# Shaping a minibinder for ribosome-binding factor A

Target, ribosome-binding factor A from Bradymonadales: MAHSKRGYKRSTRVAQQLHEVIAMLLLSDVDDPRVQKVQVISVEVSPDLTNAKIFYVMLDQREADPKTQAGLERIEGYLKHEIGKQLDLRYMPHLTFIYDESVERGRHMDELLSNLDIPEEDV

Starting binder, 82 residues: MSFRERLAELLARAEKELGDYDFAFLIVEAAVFYAKDFGKKEEALKIVRDFVEKNKDKSREEIVEAVRKLRKAVYKEIRRAR

Backbone model:
Amino acid sequence: MAHSKRGYKRSTRVAQQLHEVIAMLLLSDVDDPRVQKVQVISVEVSPDLTNAKIFYVMLDQREADPKTQAGLERIEGYLKHEIGKQLDLRYMPHLTFIYDESVERGRHMDELLSNLDIPEEDV
Amino acid sequence: MSFRERLAELLARAEKELGDYDFAFLIVEAAVFYAKDFGKKEEALKIVRDFVEKNKDKSREEIVEAVRKLRKAVYKEIRRAR
């Protein structure tokens, strides 16, 4: 199915772009202590580009925190506004914040290491 | 050893030295993104190695801040290169 492969590539590129922008915004622009320790580790975008799952961890604890989750949901509008300024998206996906379970972190690292595509100019 | 294998060894060492898998994950991920954008594999490995040596004897709270600062610096550098 050639069309599904092409849709997969667009959603992967949008996911990469969202990952970089959201991670930077949370690291530099947000002062709320409940959100300040959040680290985005993966973004998945649906093939139709309408939903983005933002997987995160917290540096100061190893378990989900309802206050942090509520804080992230509270700033969703701000994040969408800033994303719209920085990315030329035809459609702004809905953002769903998901605390990343520790059992899945090994899987995410294996995926990261399996997909190393390093530029050829390394001499 | 391949770049992948060297990163996996540094991940295990970082977890042991920093006392937390998430700290190790996050600094290795930053190094991977650095290598993917700049192609400088040895510099990426050095980022992880130097971070661990500098921070292994710090308090947990200090390491949390150091991880945040490293990741912020790497992401900022990647965005400026584009």

The binder's helix 1 meets a nonpolar target stretch around Met109, Leu113 and Ile118, which helix 3 also reaches. Helix 2 crosses the target's strand residues Gln39 and Ile41, while helix 4 covers its Met24, Leu27 and Leu59.

All structures here are computed models, and all outcomes are predictions drawn from them, not measurements. Each round mutates the parent, the best design so far, and only improvements carry forward.

## Round 1: D22I

Does binding get worse or better with D22I?

Result: Better, the models predict, so D22I joins the parent. This helix 2 position trades a salt bridge with target Arg105 for packing against target Arg62. Nonpolar contact may be worth more here than an ion pair that competes with water.

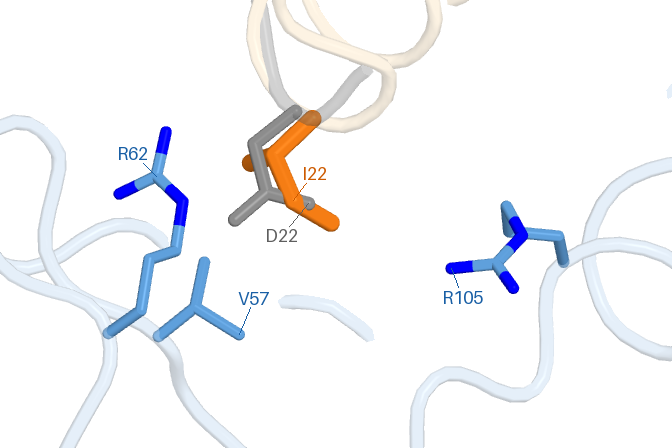
D22I, with the old side chain gray, the new one orange, and target Val57, Arg62 and Arg105 blue. In every panel, a dashed line is a polar contact in that particular model; the text goes by what most predictions agree on, which may be fewer bonds.

## Round 2: L11D and E42A

Is L11D with E42A an upgrade?

Result: No, more of a predicted sidegrade. On helix 1, Asp11 still touches target Met109 and adds a salt bridge to target Arg105. On helix 3, Ala42 gives up only a faint contact with target Glu121.

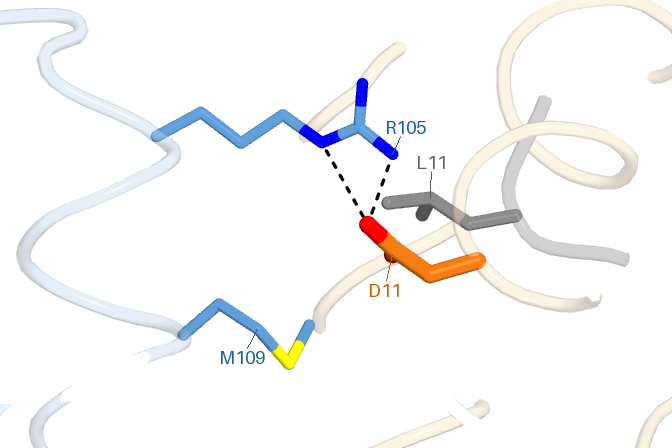
L11D with target Arg105 and Met109.

## Round 3: K41H

If K41H goes into the binder, is the complex more or less stable?

Result: About equally stable, as modelled. Histidine on helix 3 stays against target Pro119 and Glu121 but loses lysine's hydrogen bonds to them, and the binder shifts. Those bonds appear dispensable.

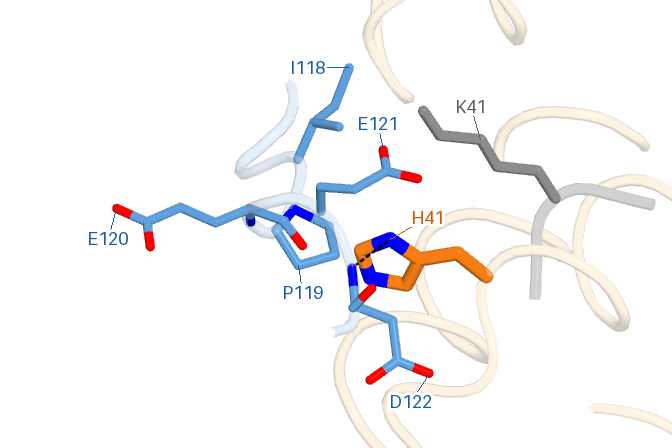
K41H with target Ile118 through Asp122.

## Round 4: Y21D and V67W

If only Y21D and V67W differ from the parent, does binding remain the same?

Result: No, predicted binding decreases sharply. In the parent, Tyr21 on helix 2 hydrogen-bonds to the backbone of target Arg105, and Val67 on helix 4 meets target Leu59. The variant cannot be placed reliably, so its contacts are unknown and neither mutation can be singled out.

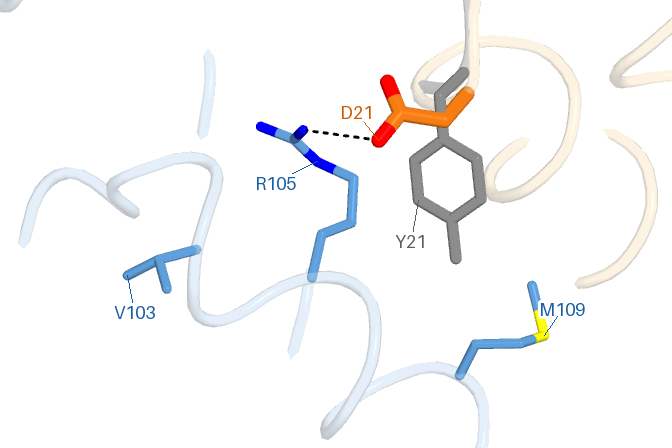
Y21D with target Val103, Arg105 and Met109.

## Round 5: R4I

Can you tell me whether R4I makes binding worse or better?

Result: Most likely neither, by prediction. Both side chains reach from helix 1 to target Leu113, suggesting that this contact needs no charge.

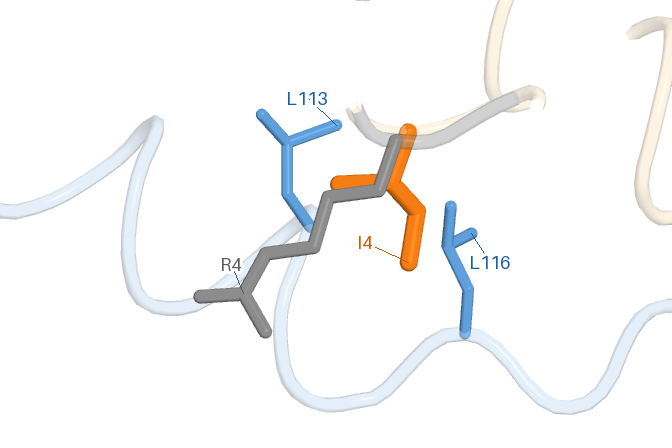
R4I with target Leu113 and Leu116.

## Round 6: E42R and V64L

Is E42R with V64L an upgrade?

Result: No, a predicted downgrade. Binder Arg42 finds no lasting partner. On helix 4, Leu64 keeps target Leu59 but exchanges target Lys37 for Asp60. Either the charge reversal or the extra bulk could be responsible.

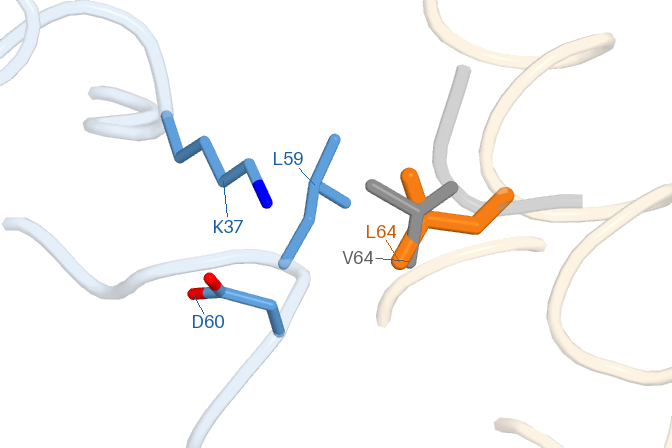
V64L with target Lys37, Leu59 and Asp60.

## Round 7: R68A

Would R68A make the complex more or less stable?

Result: About equally stable in the models. Arg68 on helix 4 rests against target Leu27 and Leu59, whereas alanine only grazes the latter. Arginine apparently contributes little overall.

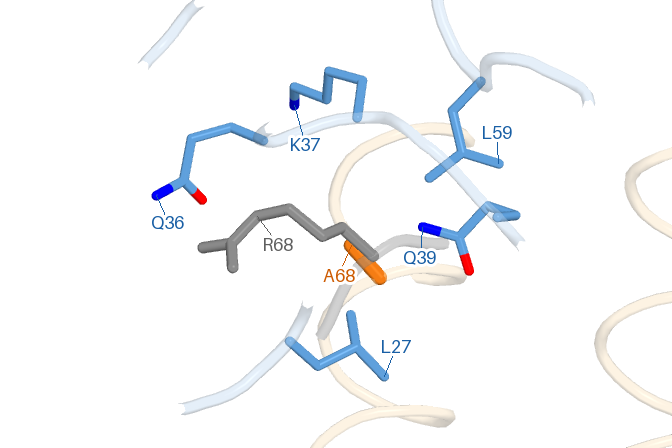
R68A with target Leu27, Gln39 and Leu59.

## Round 8: L7M and V64F

With L7M and V64F as the only differences, does binding stay the same?

Result: No, it is expected to decrease. Met7 on helix 1 loses a marginal contact with target Leu113, while binder Phe64 keeps target Leu59 but loses Lys37. Bulk at position 64 is again a suspect, though untested alone.

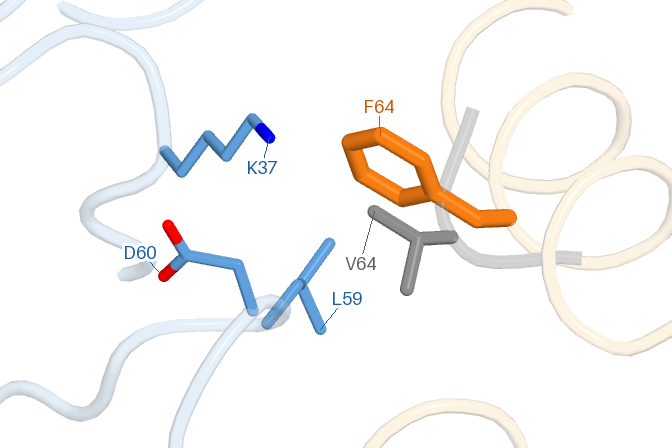
V64F with target Lys37, Leu59 and Asp60.

## Round 9: R68Y

Is binding worse or better with R68Y?

Result: Better, as computed, and R68Y is kept. Tyrosine retains target Leu27 and Leu59, adds target Gln36 and Lys37, and hydrogen-bonds to that glutamine. A rigid ring with a polar tip plausibly suits this mixed surface. The binder also shifts, bringing more of helix 1 against target Ile118 and Pro119.

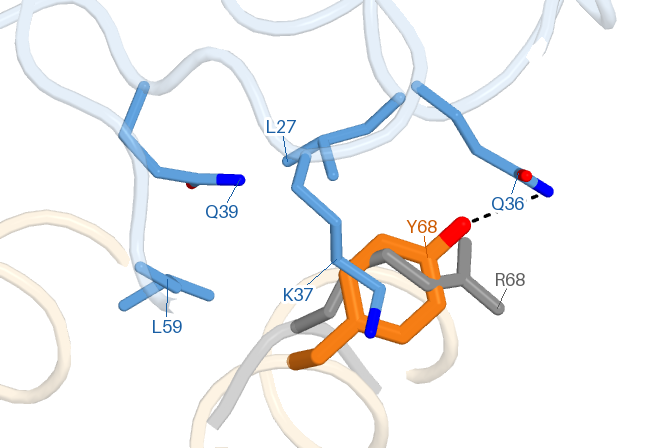
R68Y with target Leu27, Gln36, Lys37 and Leu59.

## Round 10: F33I and Y75I

Do F33I and Y75I make an upgrade?

Result: No, a modelled downgrade. Position 33 on helix 2 lets go of target Glu20. Position 75 on helix 4 keeps target Met24 and Leu27 but loses Ala23. Isoleucine may lack the reach of one or both rings.

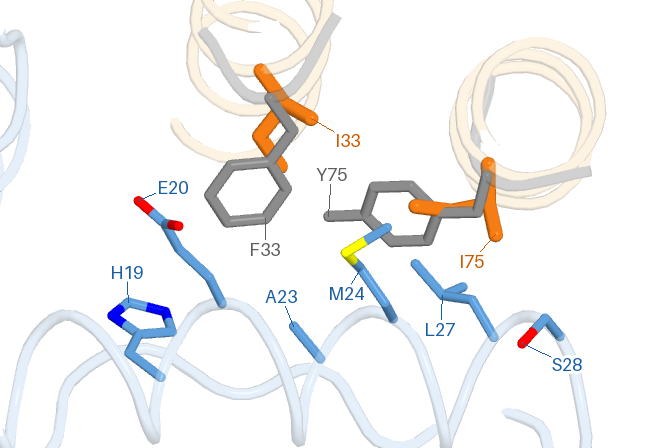
Y75I and F33I with target Glu20, Ala23, Met24 and Leu27.

## Round 11: Y21E and K41R

If Y21E and K41R go in, is the complex more or less stable?

Result: About equally stable, by prediction. Binder Tyr21 contacts target Glu104, Arg105, Met109 and Leu112, while glutamate merely brushes that arginine. Binder position 41 moves from target Pro119 to Ile118. The binder resettles, and regained helix 1 contacts may compensate.

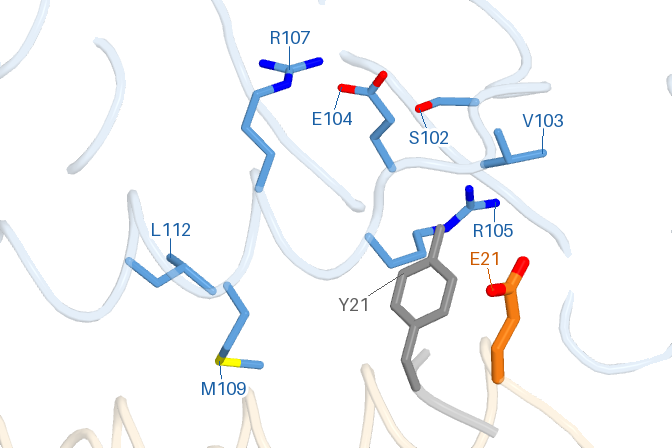
Y21E with target Glu104, Arg105, Met109 and Leu112.

## Round 12: E15L

If E15L is the only difference, does binding remain the same?

Result: Yes, predicted binding stays about level. Both side chains lean from helix 1 onto target Met109, and the greasier one finds no additional partner.

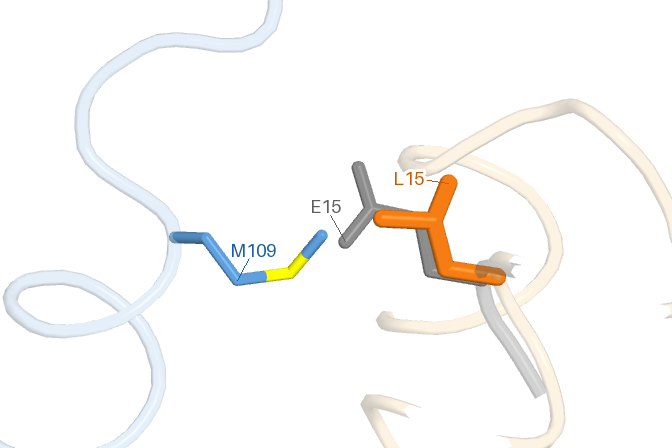
E15L with target Met109.

## Round 13: L26Y

Can you tell me whether binding gets worse or better with L26Y?

Result: Far worse, the models say. Tyrosine on helix 2 keeps target Gln39 and Leu59 and even hydrogen-bonds to the glutamine's backbone, while binder Tyr68 loses target Leu59. Crowding is plausible, but the contacts alone do not explain so large a drop.

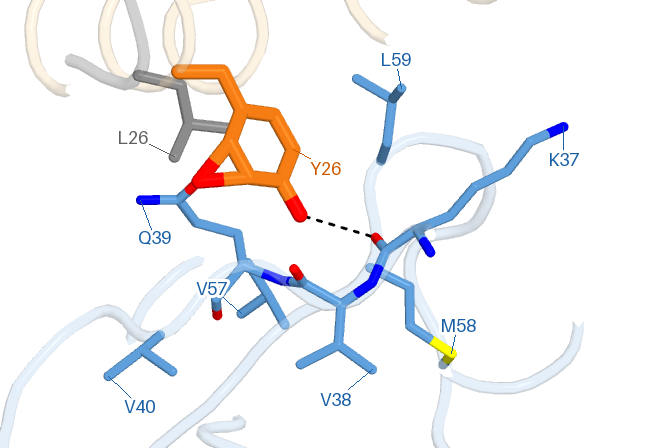
L26Y with target Gln39, Val57 and Leu59.

## Round 14: V64W and Y68V

Is V64W with Y68V an upgrade?

Result: No, a computed downgrade. Binder Trp64 trades target Asp60 for Lys37, and the binder shifts. Binder Val68 loses tyrosine's broad packing and its hydrogen bond to target Gln36, a likely cost that cannot be separated from tryptophan's effect.

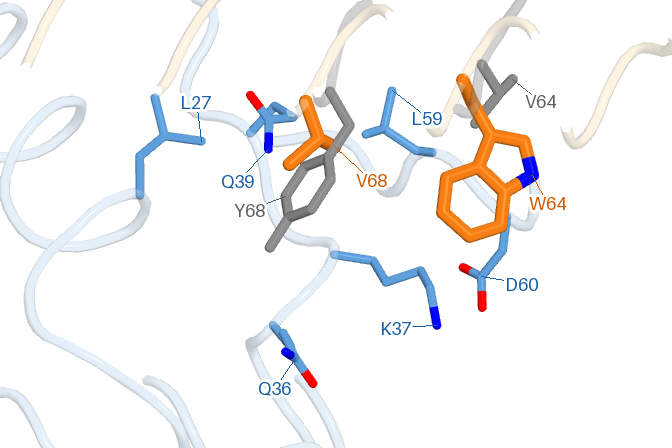
Y68V and V64W with target Gln36, Lys37, Leu59 and Asp60.

## Round 15: R71W

Would the complex be more or less stable with R71W?

Result: Less stable, as predicted. Tryptophan on helix 4 keeps target Leu27 and adds Met24, but forfeits arginine's hydrogen bond to target Gln39. The new packing apparently cannot replace that polar link.

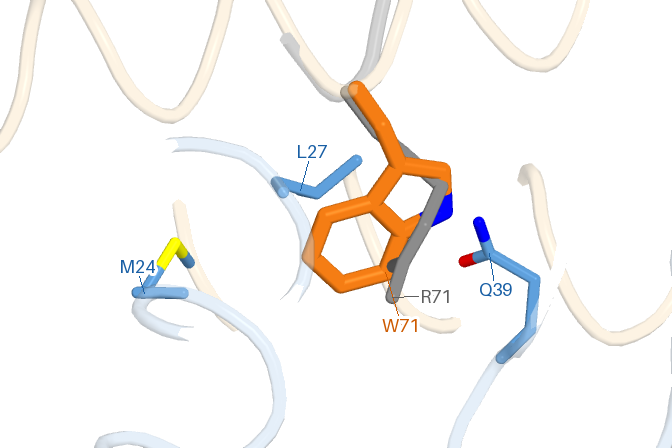
R71W with target Met24, Leu27 and Gln39.

## Round 16: F23D

With F23D alone, does binding stay the same?

Result: No, modelled binding decreases. Phe23 on helix 2 covers target Leu59, whereas aspartate hardly reaches target Leu59 or Arg62, and the binder moves. A short, charged group is probably poor cover for leucine.

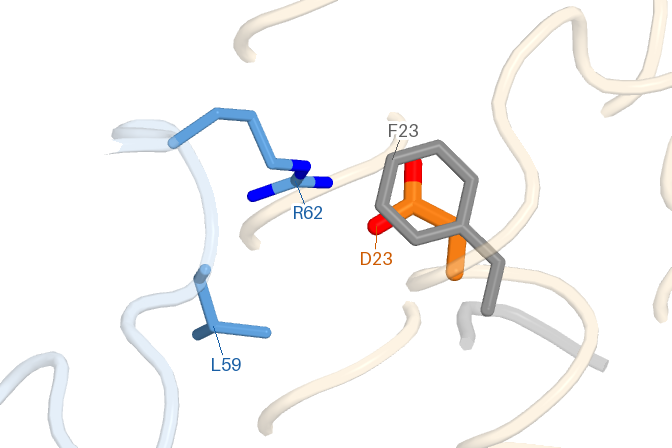
F23D with target Leu59 and Arg62.

## Round 17: A35L and E42W

Do A35L and E42W make binding worse or better?

Result: Most likely neither, as computed. Leu35 on helix 2 gains target Ile118 as helix 1 loses contacts there, perhaps an even exchange. Binder Trp42 only skims target Asp122.

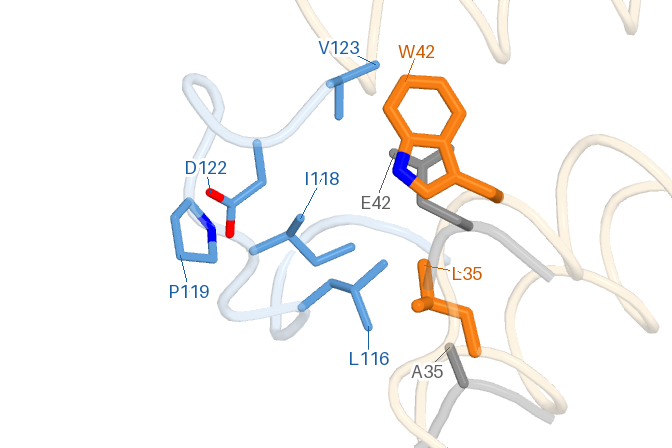
A35L and E42W with target Ile118, Pro119 and Asp122.

## Round 18: Y75L

Is Y75L an upgrade?

Result: No, a predicted downgrade. Leucine meets target Ala23, Met24 and Leu27 just as tyrosine does, so these partners do not explain the loss. A flat ring may cover them more fully.

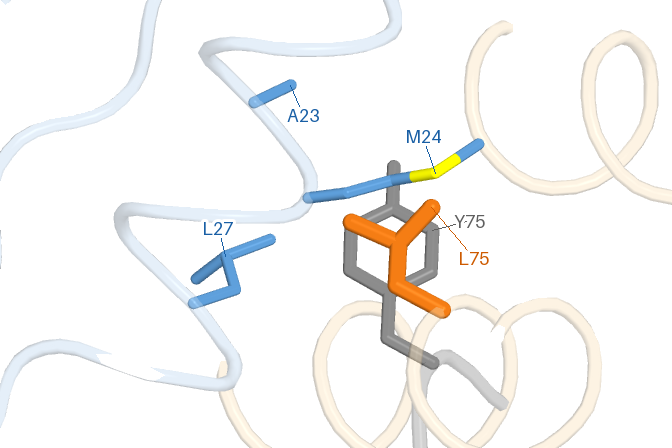
Y75L with target Ala23, Met24 and Leu27.

## Round 19: L11A and L26A

If L11A and L26A go in, is the complex more or less stable?

Result: Far more stable, by prediction, and both are kept. Binder Ala11 retains target Met109 but loses Leu113, and binder Ala26 scarcely reaches target Gln39 or Leu59. Meanwhile, binder Phe25 gains target Gln39 and Met109, and binder Glu29 hydrogen-bonds to that glutamine. Smaller side chains may let helix 2 settle closer, although neither mutation is tested alone.

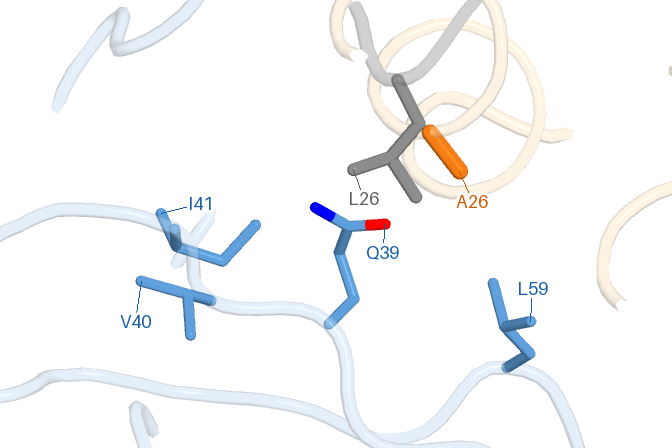
L26A with target Gln39, Val40, Ile41 and Leu59.

## What this target wants

The best design carries L11A, D22I, L26A and R68Y, and is predicted to bind far better than the start.

Its sequence: MSFRERLAELAARAEKELGDYIFAFAIVEAAVFYAKDFGKKEEALKIVRDFVEKNKDKSREEIVEAVYKLRKAVYKEIRRAR

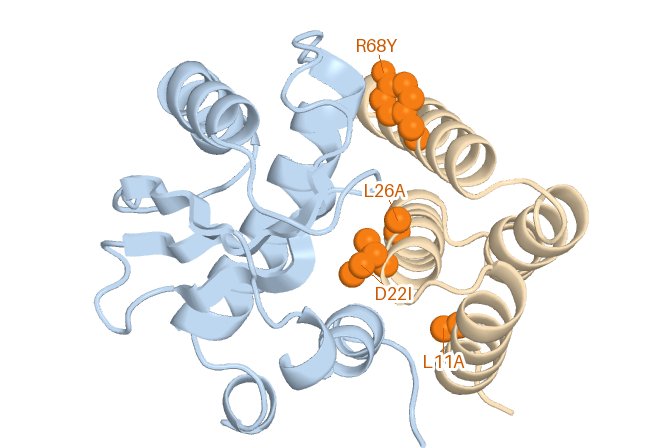
The final complex, with the target pale blue, the binder pale orange, and side chains that differ from the start as orange spheres.

The predictions favor an interface carried by binder helices 2 and 4. Binder Phe23 covers target Leu59, binder Tyr68 spans target Leu27, Gln36 and Lys37, and binder Tyr75 lies across the target helix around Met24. These aromatic residues work alongside the binder's nonpolar Ile22 and its Arg71, which hydrogen-bonds to target Gln39. Small side chains at binder positions 11 and 26 are favored as a pair, while positions 4, 15 and 41 tolerate the substitutions tried.

The models discourage tyrosine at binder position 26, aspartate at 23, tryptophan at 71 and aliphatic replacements at 75. Enlarging binder Val64 also looks risky, though it is only tried alongside other mutations. Overall, the predictions favor rings on the target's nonpolar patches, with room for polar partners to reach its Gln39.